Interviewer: A tryptophan flanked by tyrosines marks this site on the DUF5348 domain-containing protein from Bacillaceae.

The target sequence is: MNHQRKYLWYYKDYGCWIKVEGDYARAMNPGESFNLRLDKELSVPCHLKLAEQQLWYVEIGLNQVKLNLRMNEVYEIEN

The starting nanobody is: EVQLVESGGGLVQTGDSLRLSCAASGSISSSDPMAWFRQAPGKQRELVARVIDEDDTAYADFAKVRFTISRDTAKQTVYLQMSSLRPEDTAVYYCAVIGPRRVYWGQGTQVTVSS

Computed backbone of the complex, before any changes:
Amino acid sequence: MNHQRKYLWYYKDYGCWIKVEGDYARAMNPGESFNLRLDKELSVPCHLKLAEQQLWYVEIGLNQVKLNLRMNEVYEIEN
Amino acid sequence: EVQLVESGGGLVQTGDSLRLSCAASGSISSSDPMAWFRQAPGKQRELVARVIDEDDTAYADFAKVRFTISRDTAKQTVYLQMSSLRPEDTAVYYCAVIGPRRVYWGQGTQVTVSS
């Protein structure tokens, strides 16, 4: 069975990012981990963070590189 | 309960344009995104575009240049304007409304682009 493609996008009413997978959608909490797809052949492990002033970002890898999430962007993610 | 009805699919030639429509029945929040997905034979369903309002849209990379999503909130209707169609755009196109806990899907409308 092919794995369903998963997406992460911002949901304004909750002020959070939601994970969308098939029929399922749910809010993502700070601290949750996933793989972020950067291009069609590259995914990186990261975890979701929320800083003060509603700044959402991910920390990538063991070196904890910070990447700010753009609220008008849709990201593809993996388990 | 939300129900979605897509229309506008069909058989077209390479280079043609096509406009898809999807009307939602039932009560949806204006904050719930509406979206188009597509599924080609033997492939996974993939996002094409989503819209919340006229200033808040997002597109998959393959769609950014050639496709435009729009929404008529009063009619609870989402549109996908497709331009410069190619055979690789051949797919069933699905309308969706994304709630905070589940996704509502339409039945899909077939788009076939011949050489």

How do they meet?

Designer: Numbering each chain sequentially, that tryptophan is target W9, which lies on a strand and meets binder L47, R50 and I98. Every structure and binding change here is computed, with none confirmed by measurement. Each candidate is compared with the parent, the best design so far.

Interviewer: Is binding worse or better with D53L in the binder's CDR2?

Designer: Worse, by prediction. Both side chains only graze target K12. Leucine may be a poor neighbor for that charged residue.

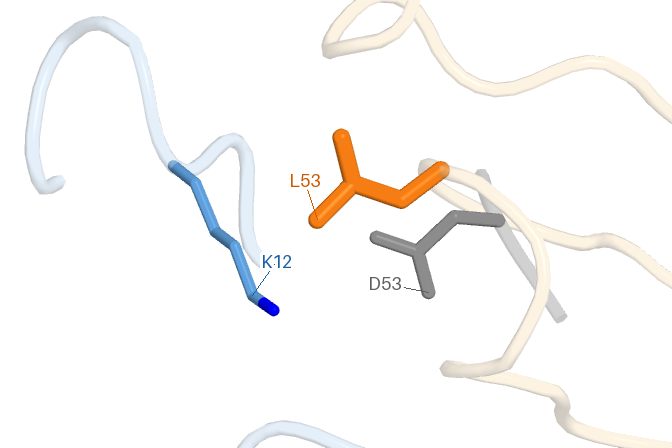
D53L beside target K12, with the old side chain gray, the new one orange and the target blue. Each close-up shows one of several predicted models, with close polar atoms joined by dashes; the discussion ignores those that don't recur across predictions.

Interviewer: Classify S31N, P33L and P100S together: enhancing, neutral or detrimental?

Designer: Strongly detrimental in the prediction. In the parent, S31 hydrogen-bonds to target D13, both prolines rest against target Y11, and P100 also meets target Y14. The candidate has no reliable placement, and no single substitution can be blamed.

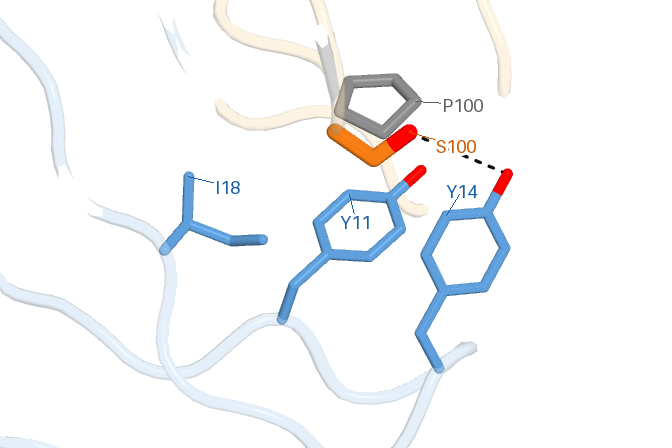
P100S with target Y11, Y14 and I18.

Interviewer: True or false: A58M with V103F would outperform the parent.

Designer: False, it is predicted to underperform badly. Binder A58 only skims target N72 and V74, while V103 in CDR3 lies against target D23, their backbones hydrogen-bonded. Extra bulk might disturb that pairing, but the new complex is too uncertain to tell.

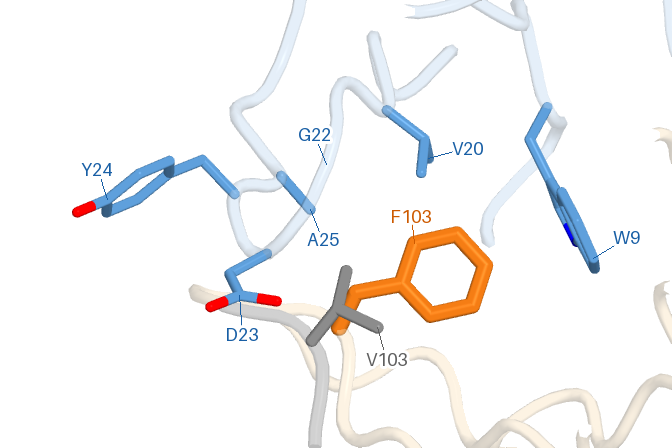
V103F with target W9, V20 and G22 through A25.

Interviewer: Is V103L alone likely to make the binder stickier?

Designer: No, it is expected to be far less sticky. Even this conservative substitution leaves no dependable binding arrangement. Valine branches next to the backbone and favors extended strands, so I infer that its shape supports the pairing with target D23.

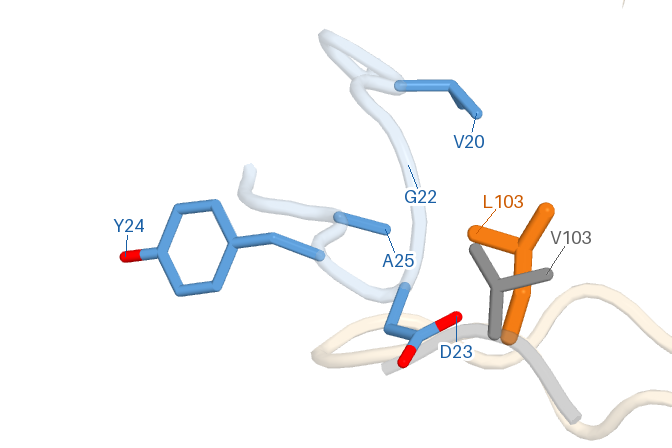
V103L with target V20 and G22 through A25.

Interviewer: Quick check on P100Y, R101K and V103F: gain, loss or wash?

Designer: A large predicted loss. The parent's CDR3 touches target Y11 and Y14 and pairs with the backbone of target A25 and D23. The candidate cannot be placed with confidence. Losing V103 may be enough, though the other substitutions could contribute.

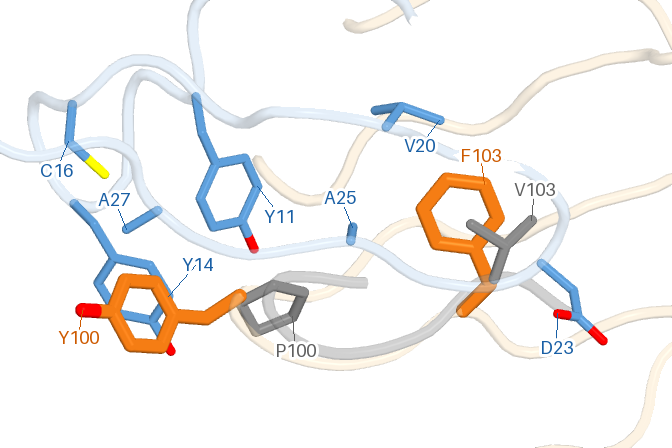
P100Y and V103F with target Y11, Y14, D23 and A25.

Interviewer: Is binding worse or better with D53S?

Designer: Neither, it is predicted to be about unchanged, so the parent stays. Serine gives up the faint contact with target K12. The charge at 53 therefore seems dispensable, and leucine's trouble may be its size or greasiness.

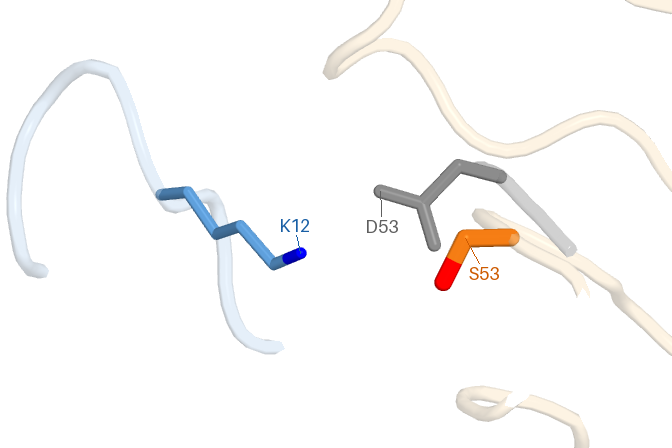
D53S beside target K12.

Interviewer: How would you classify R101Q with R102E?

Designer: Neutral for predicted affinity. Binder position 101 bonds to target A25 through its backbone, which glutamine does too. Position 102 only brushes target D23 and A25 with either charge, so neither arginine side chain appears essential.

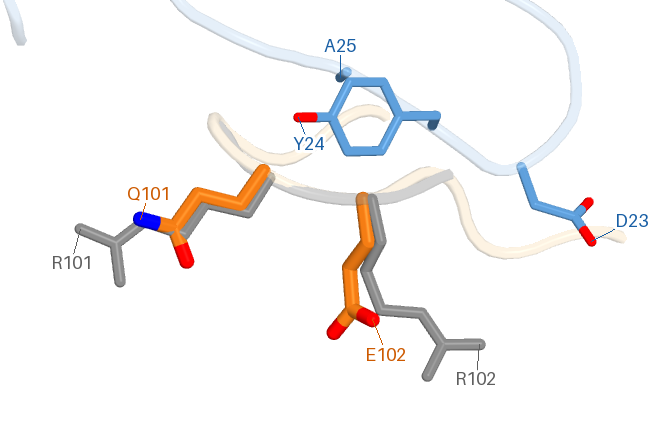
R101Q and R102E with target D23, Y24 and A25.

Interviewer: True or false: D56L, I98W and R102K together would beat the parent.

Designer: False, the candidate is predicted to fall far short. It removes binder D56, which forms a salt bridge with target K12, and puts a large ring where I98 meets target W9. Crowding is plausible, but there is no trustworthy complex to show it.

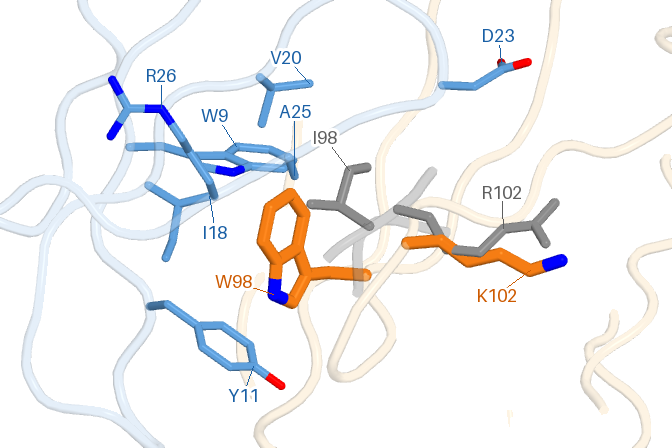
I98W and R102K with target W9, V20, D23 and A25.

Interviewer: Are G99T and R102L likely to make it stickier?

Designer: Yes, stickier by prediction, and this becomes the parent. Before and after, binder position 99 is only marginally in contact with target I18 and A25, as is 102 with target D23 and A25. The contacts do not explain the gain.

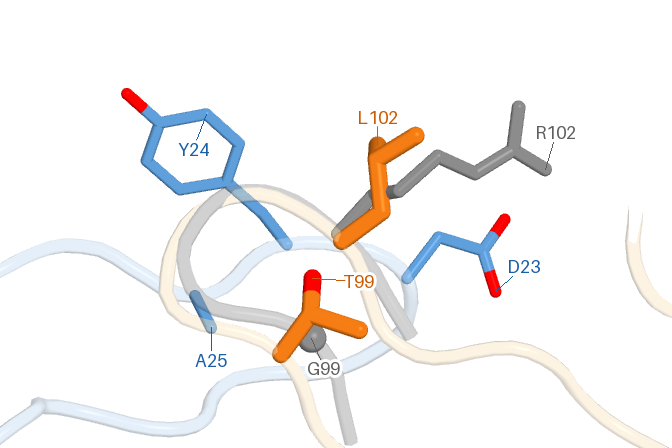
G99T and R102L with target D23, Y24 and A25.

Interviewer: S31D with R50Y: gain, loss or wash?

Designer: A heavy computed loss. Aspartate puts a negative charge where binder S31 bonds to the acidic target D13, and tyrosine replaces the flexible R50 alongside target W9. Repulsion or poor fit could be responsible, but no convincing arrangement emerges.

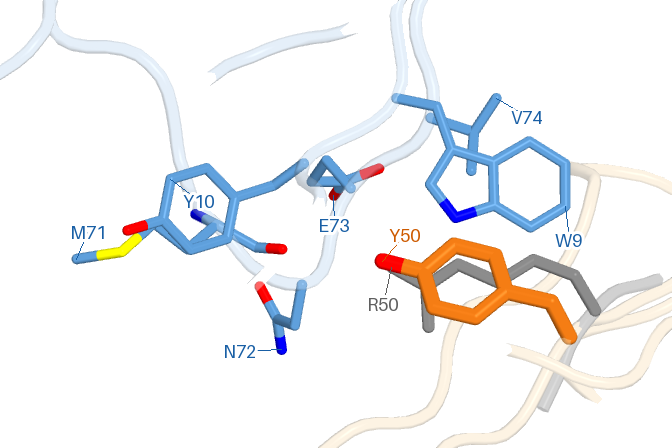
R50Y with target W9, Y10 and M71 through V74.

Interviewer: Does I98V make binding worse or better?

Designer: Better in the prediction, and it is carried forward. Isoleucine touches target W9 and V20. Valine, one carbon smaller, keeps the W9 contact, while binder A58 gains one with target E73. The smaller side chain may let the surfaces settle together.

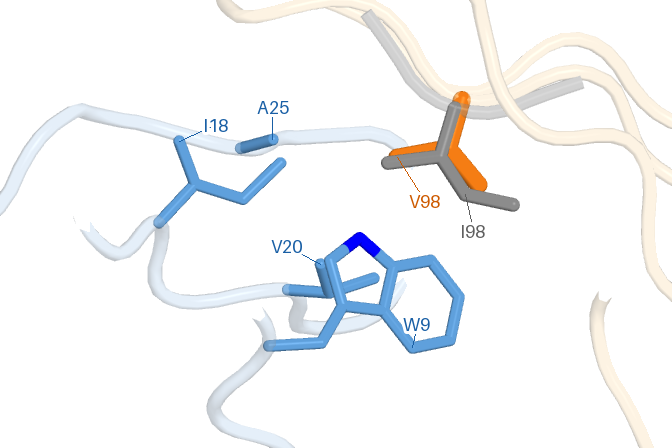
I98V with target W9, I18, V20 and A25.

Interviewer: Are D32V, V98W and V103S together enhancing, neutral or detrimental?

Designer: Severely detrimental, as modelled. Binder D32 can no longer offer its carboxylate to target Y11, a bulky ring replaces valine beside target W9, and serine replaces the valine against target D23 and Y24. Any of these could matter, and the candidate's placement is unresolved.

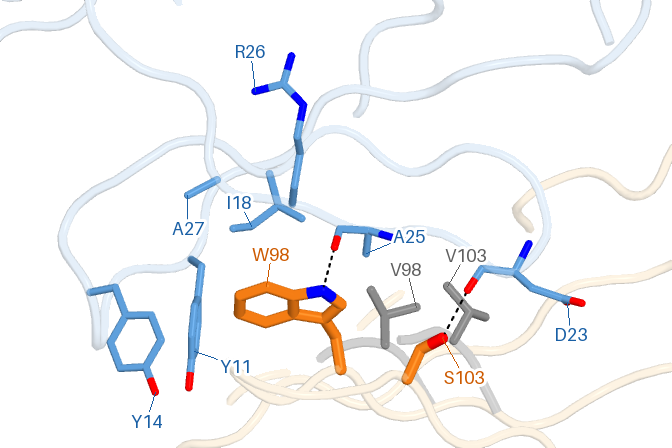
V98W and V103S with target Y11, I18, D23 and A25.

Interviewer: True or false: L102K would outperform the parent.

Designer: False, they are predicted to tie, so leucine stays. In this parent it leans on target Y24, whereas lysine just skirts target D23 and A25. Binder R101 loses its backbone bond to A25, while binder R50 gains contact with target V74. The tie hints that G99T matters more in the earlier pair, without isolating it.

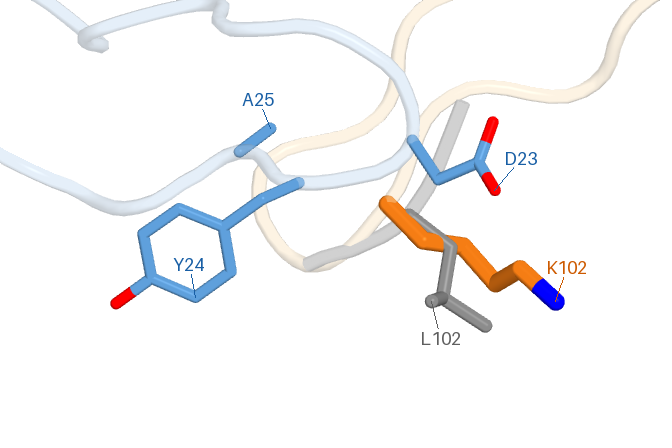
L102K with target D23, Y24 and A25.

Interviewer: Would S31Y, A58I and P100M make the binder stickier?

Designer: No, it is expected to be less sticky. Binder I58 additionally reaches target N72, and M100 reaches target C16, I18 and A27. However, binder Y31 lacks serine's hydrogen bond to target D13, and binder K64 loses its salt bridge with target E73. Broader contact may not repay those polar losses.

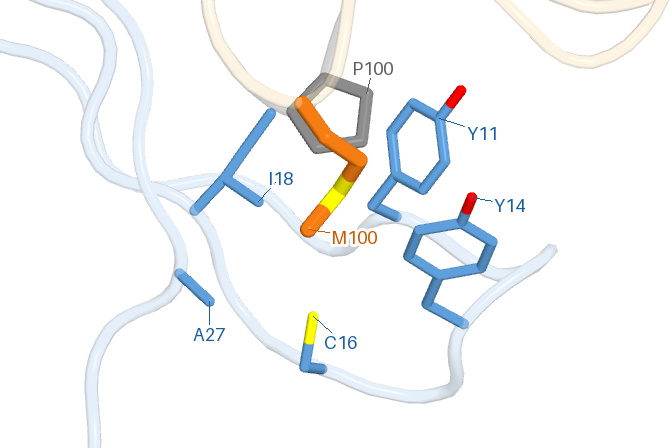
P100M with target Y11, Y14, C16, I18 and A27.

Interviewer: Quick check on P33A, D56G and T57V: gain, loss or wash?

Designer: A large predicted gain, making this the parent. Binder position 33 switches from target Y11 to W9. Glycine at 56 gives up the salt bridge with target K12 and, like either residue at 57, only grazes target N72.

In CDR1, S29 gains a hydrogen bond to target D13, while S31 adds a bond to that residue's backbone and contact with target Y11. The loop may be seating better, despite some lost contacts from framework residues L47, K64 and W105. The credit belongs to the substitutions as a group.

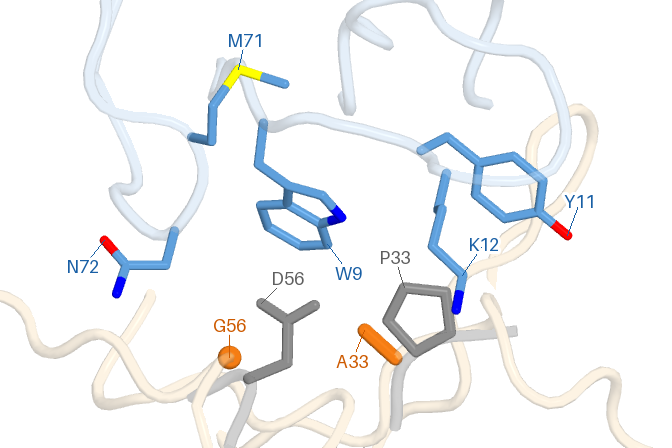
P33A and D56G with target W9, Y11, K12 and N72.

Interviewer: Is binding worse or better with V57Q, P100I and R101T?

Designer: Neither, the prediction is about level, and the parent stays. Binder Q57 still brushes target N72, I100 meets target Y11 and Y14, and T101 keeps the backbone bond to target A25. Elsewhere, binder K64 regains its salt bridge while R50 and D55 lose contacts, which may balance out.

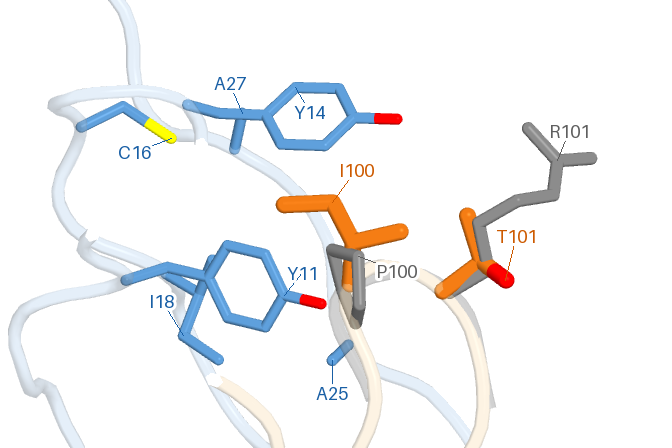
P100I and R101T with target Y11, Y14 and A25.

Interviewer: How do you classify S31H, R101W and L102H?

Designer: Detrimental to predicted affinity. Binder H31 stays against target Y11 and D13, but the hydrogen bonds from positions 29 and 31 disappear. Binder W101 trades the backbone bond with target A25 for contact with target Y14, and H102 shifts from target Y24 to D23. New bonds, including binder P100 to target R26, apparently fail to compensate.

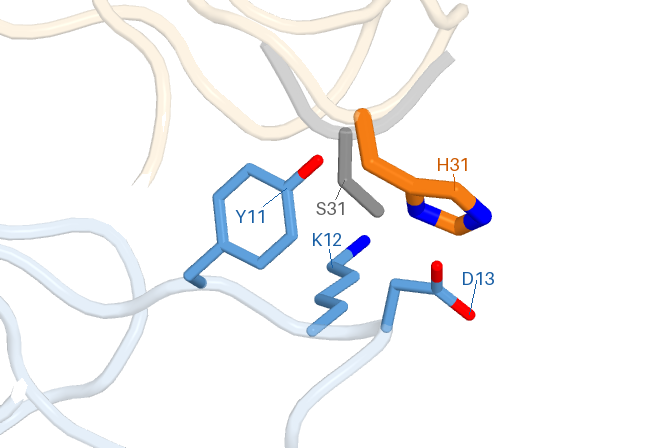
S31H with target Y11, K12 and D13.

Interviewer: True or false: D32S with V98L would outperform the parent.

Designer: False, it is predicted to do much worse. Serine loses the hydrogen bond to target Y11. Leucine keeps target W9 but loses target V20, which valine reaches in this parent. Binder R50 also leaves W9, and S31 loses its bond to the backbone of target D13. Either substitution could be disturbing the wider fit.

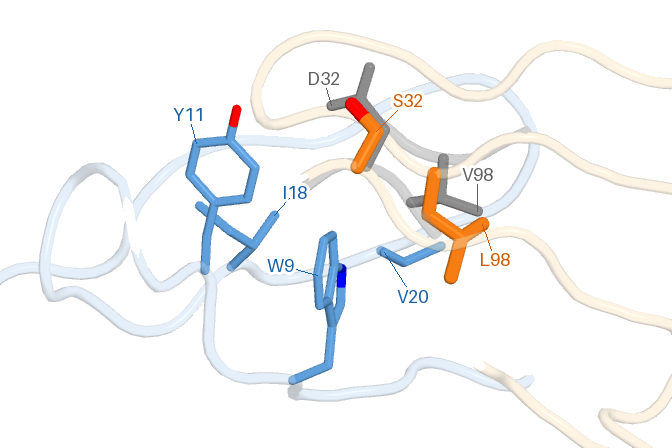
V98L and D32S with target W9, Y11, I18 and V20.

Interviewer: Which design comes out best overall?

Designer: The one carrying P33A, D56G, T57V, I98V, G99T and R102L. It is predicted to bind far better than the start, with a confidently modelled interface.

Its sequence is: EVQLVESGGGLVQTGDSLRLSCAASGSISSSDAMAWFRQAPGKQRELVARVIDEDGVAYADFAKVRFTISRDTAKQTVYLQMSSLRPEDTAVYYCAVVTPRLVYWGQGTQVTVSS

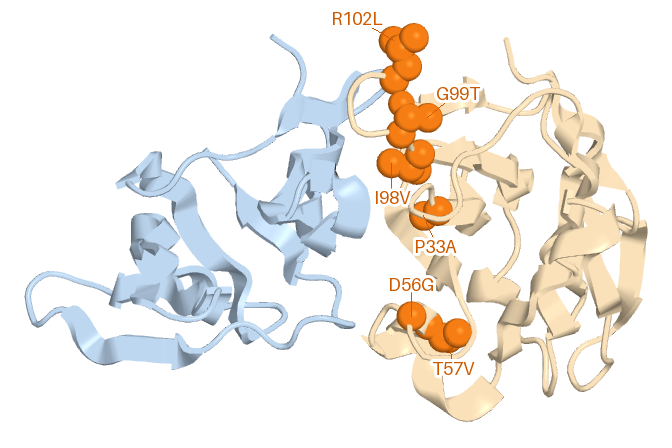
The final complex, with the target pale blue, the binder pale orange and the side chains that differ from the start as orange spheres.

Interviewer: What does this target want from a binder?

Designer: The predictions favor compact side chains around target W9, most clearly valine at binder position 98. Alanine at 33 is favored in company with G56 and V57. They also favor small polar groups in CDR1, with S29 and S31 bonding to target D13 and D32 to target Y11.

CDR3 pairs its backbone with target A25 and D23 through positions 101 and 103. Valine is preferred at 103, while 101 and 102 accept several side chains, and proline or isoleucine at 100 can cover target Y11 and Y14. Binder F37 and L47 against target Y7, E46 against target R5, and W105 against target D23 complete the framework's main support, though no candidate varies them.

The predictions argue against leucine at 53 or 103. With less certainty, because those substitutions come in groups, they also argue against tryptophan or leucine at 98 and against replacing S31, D32 or R50. Overall, they favor a close fit that preserves hydrogen bonds over added bulk.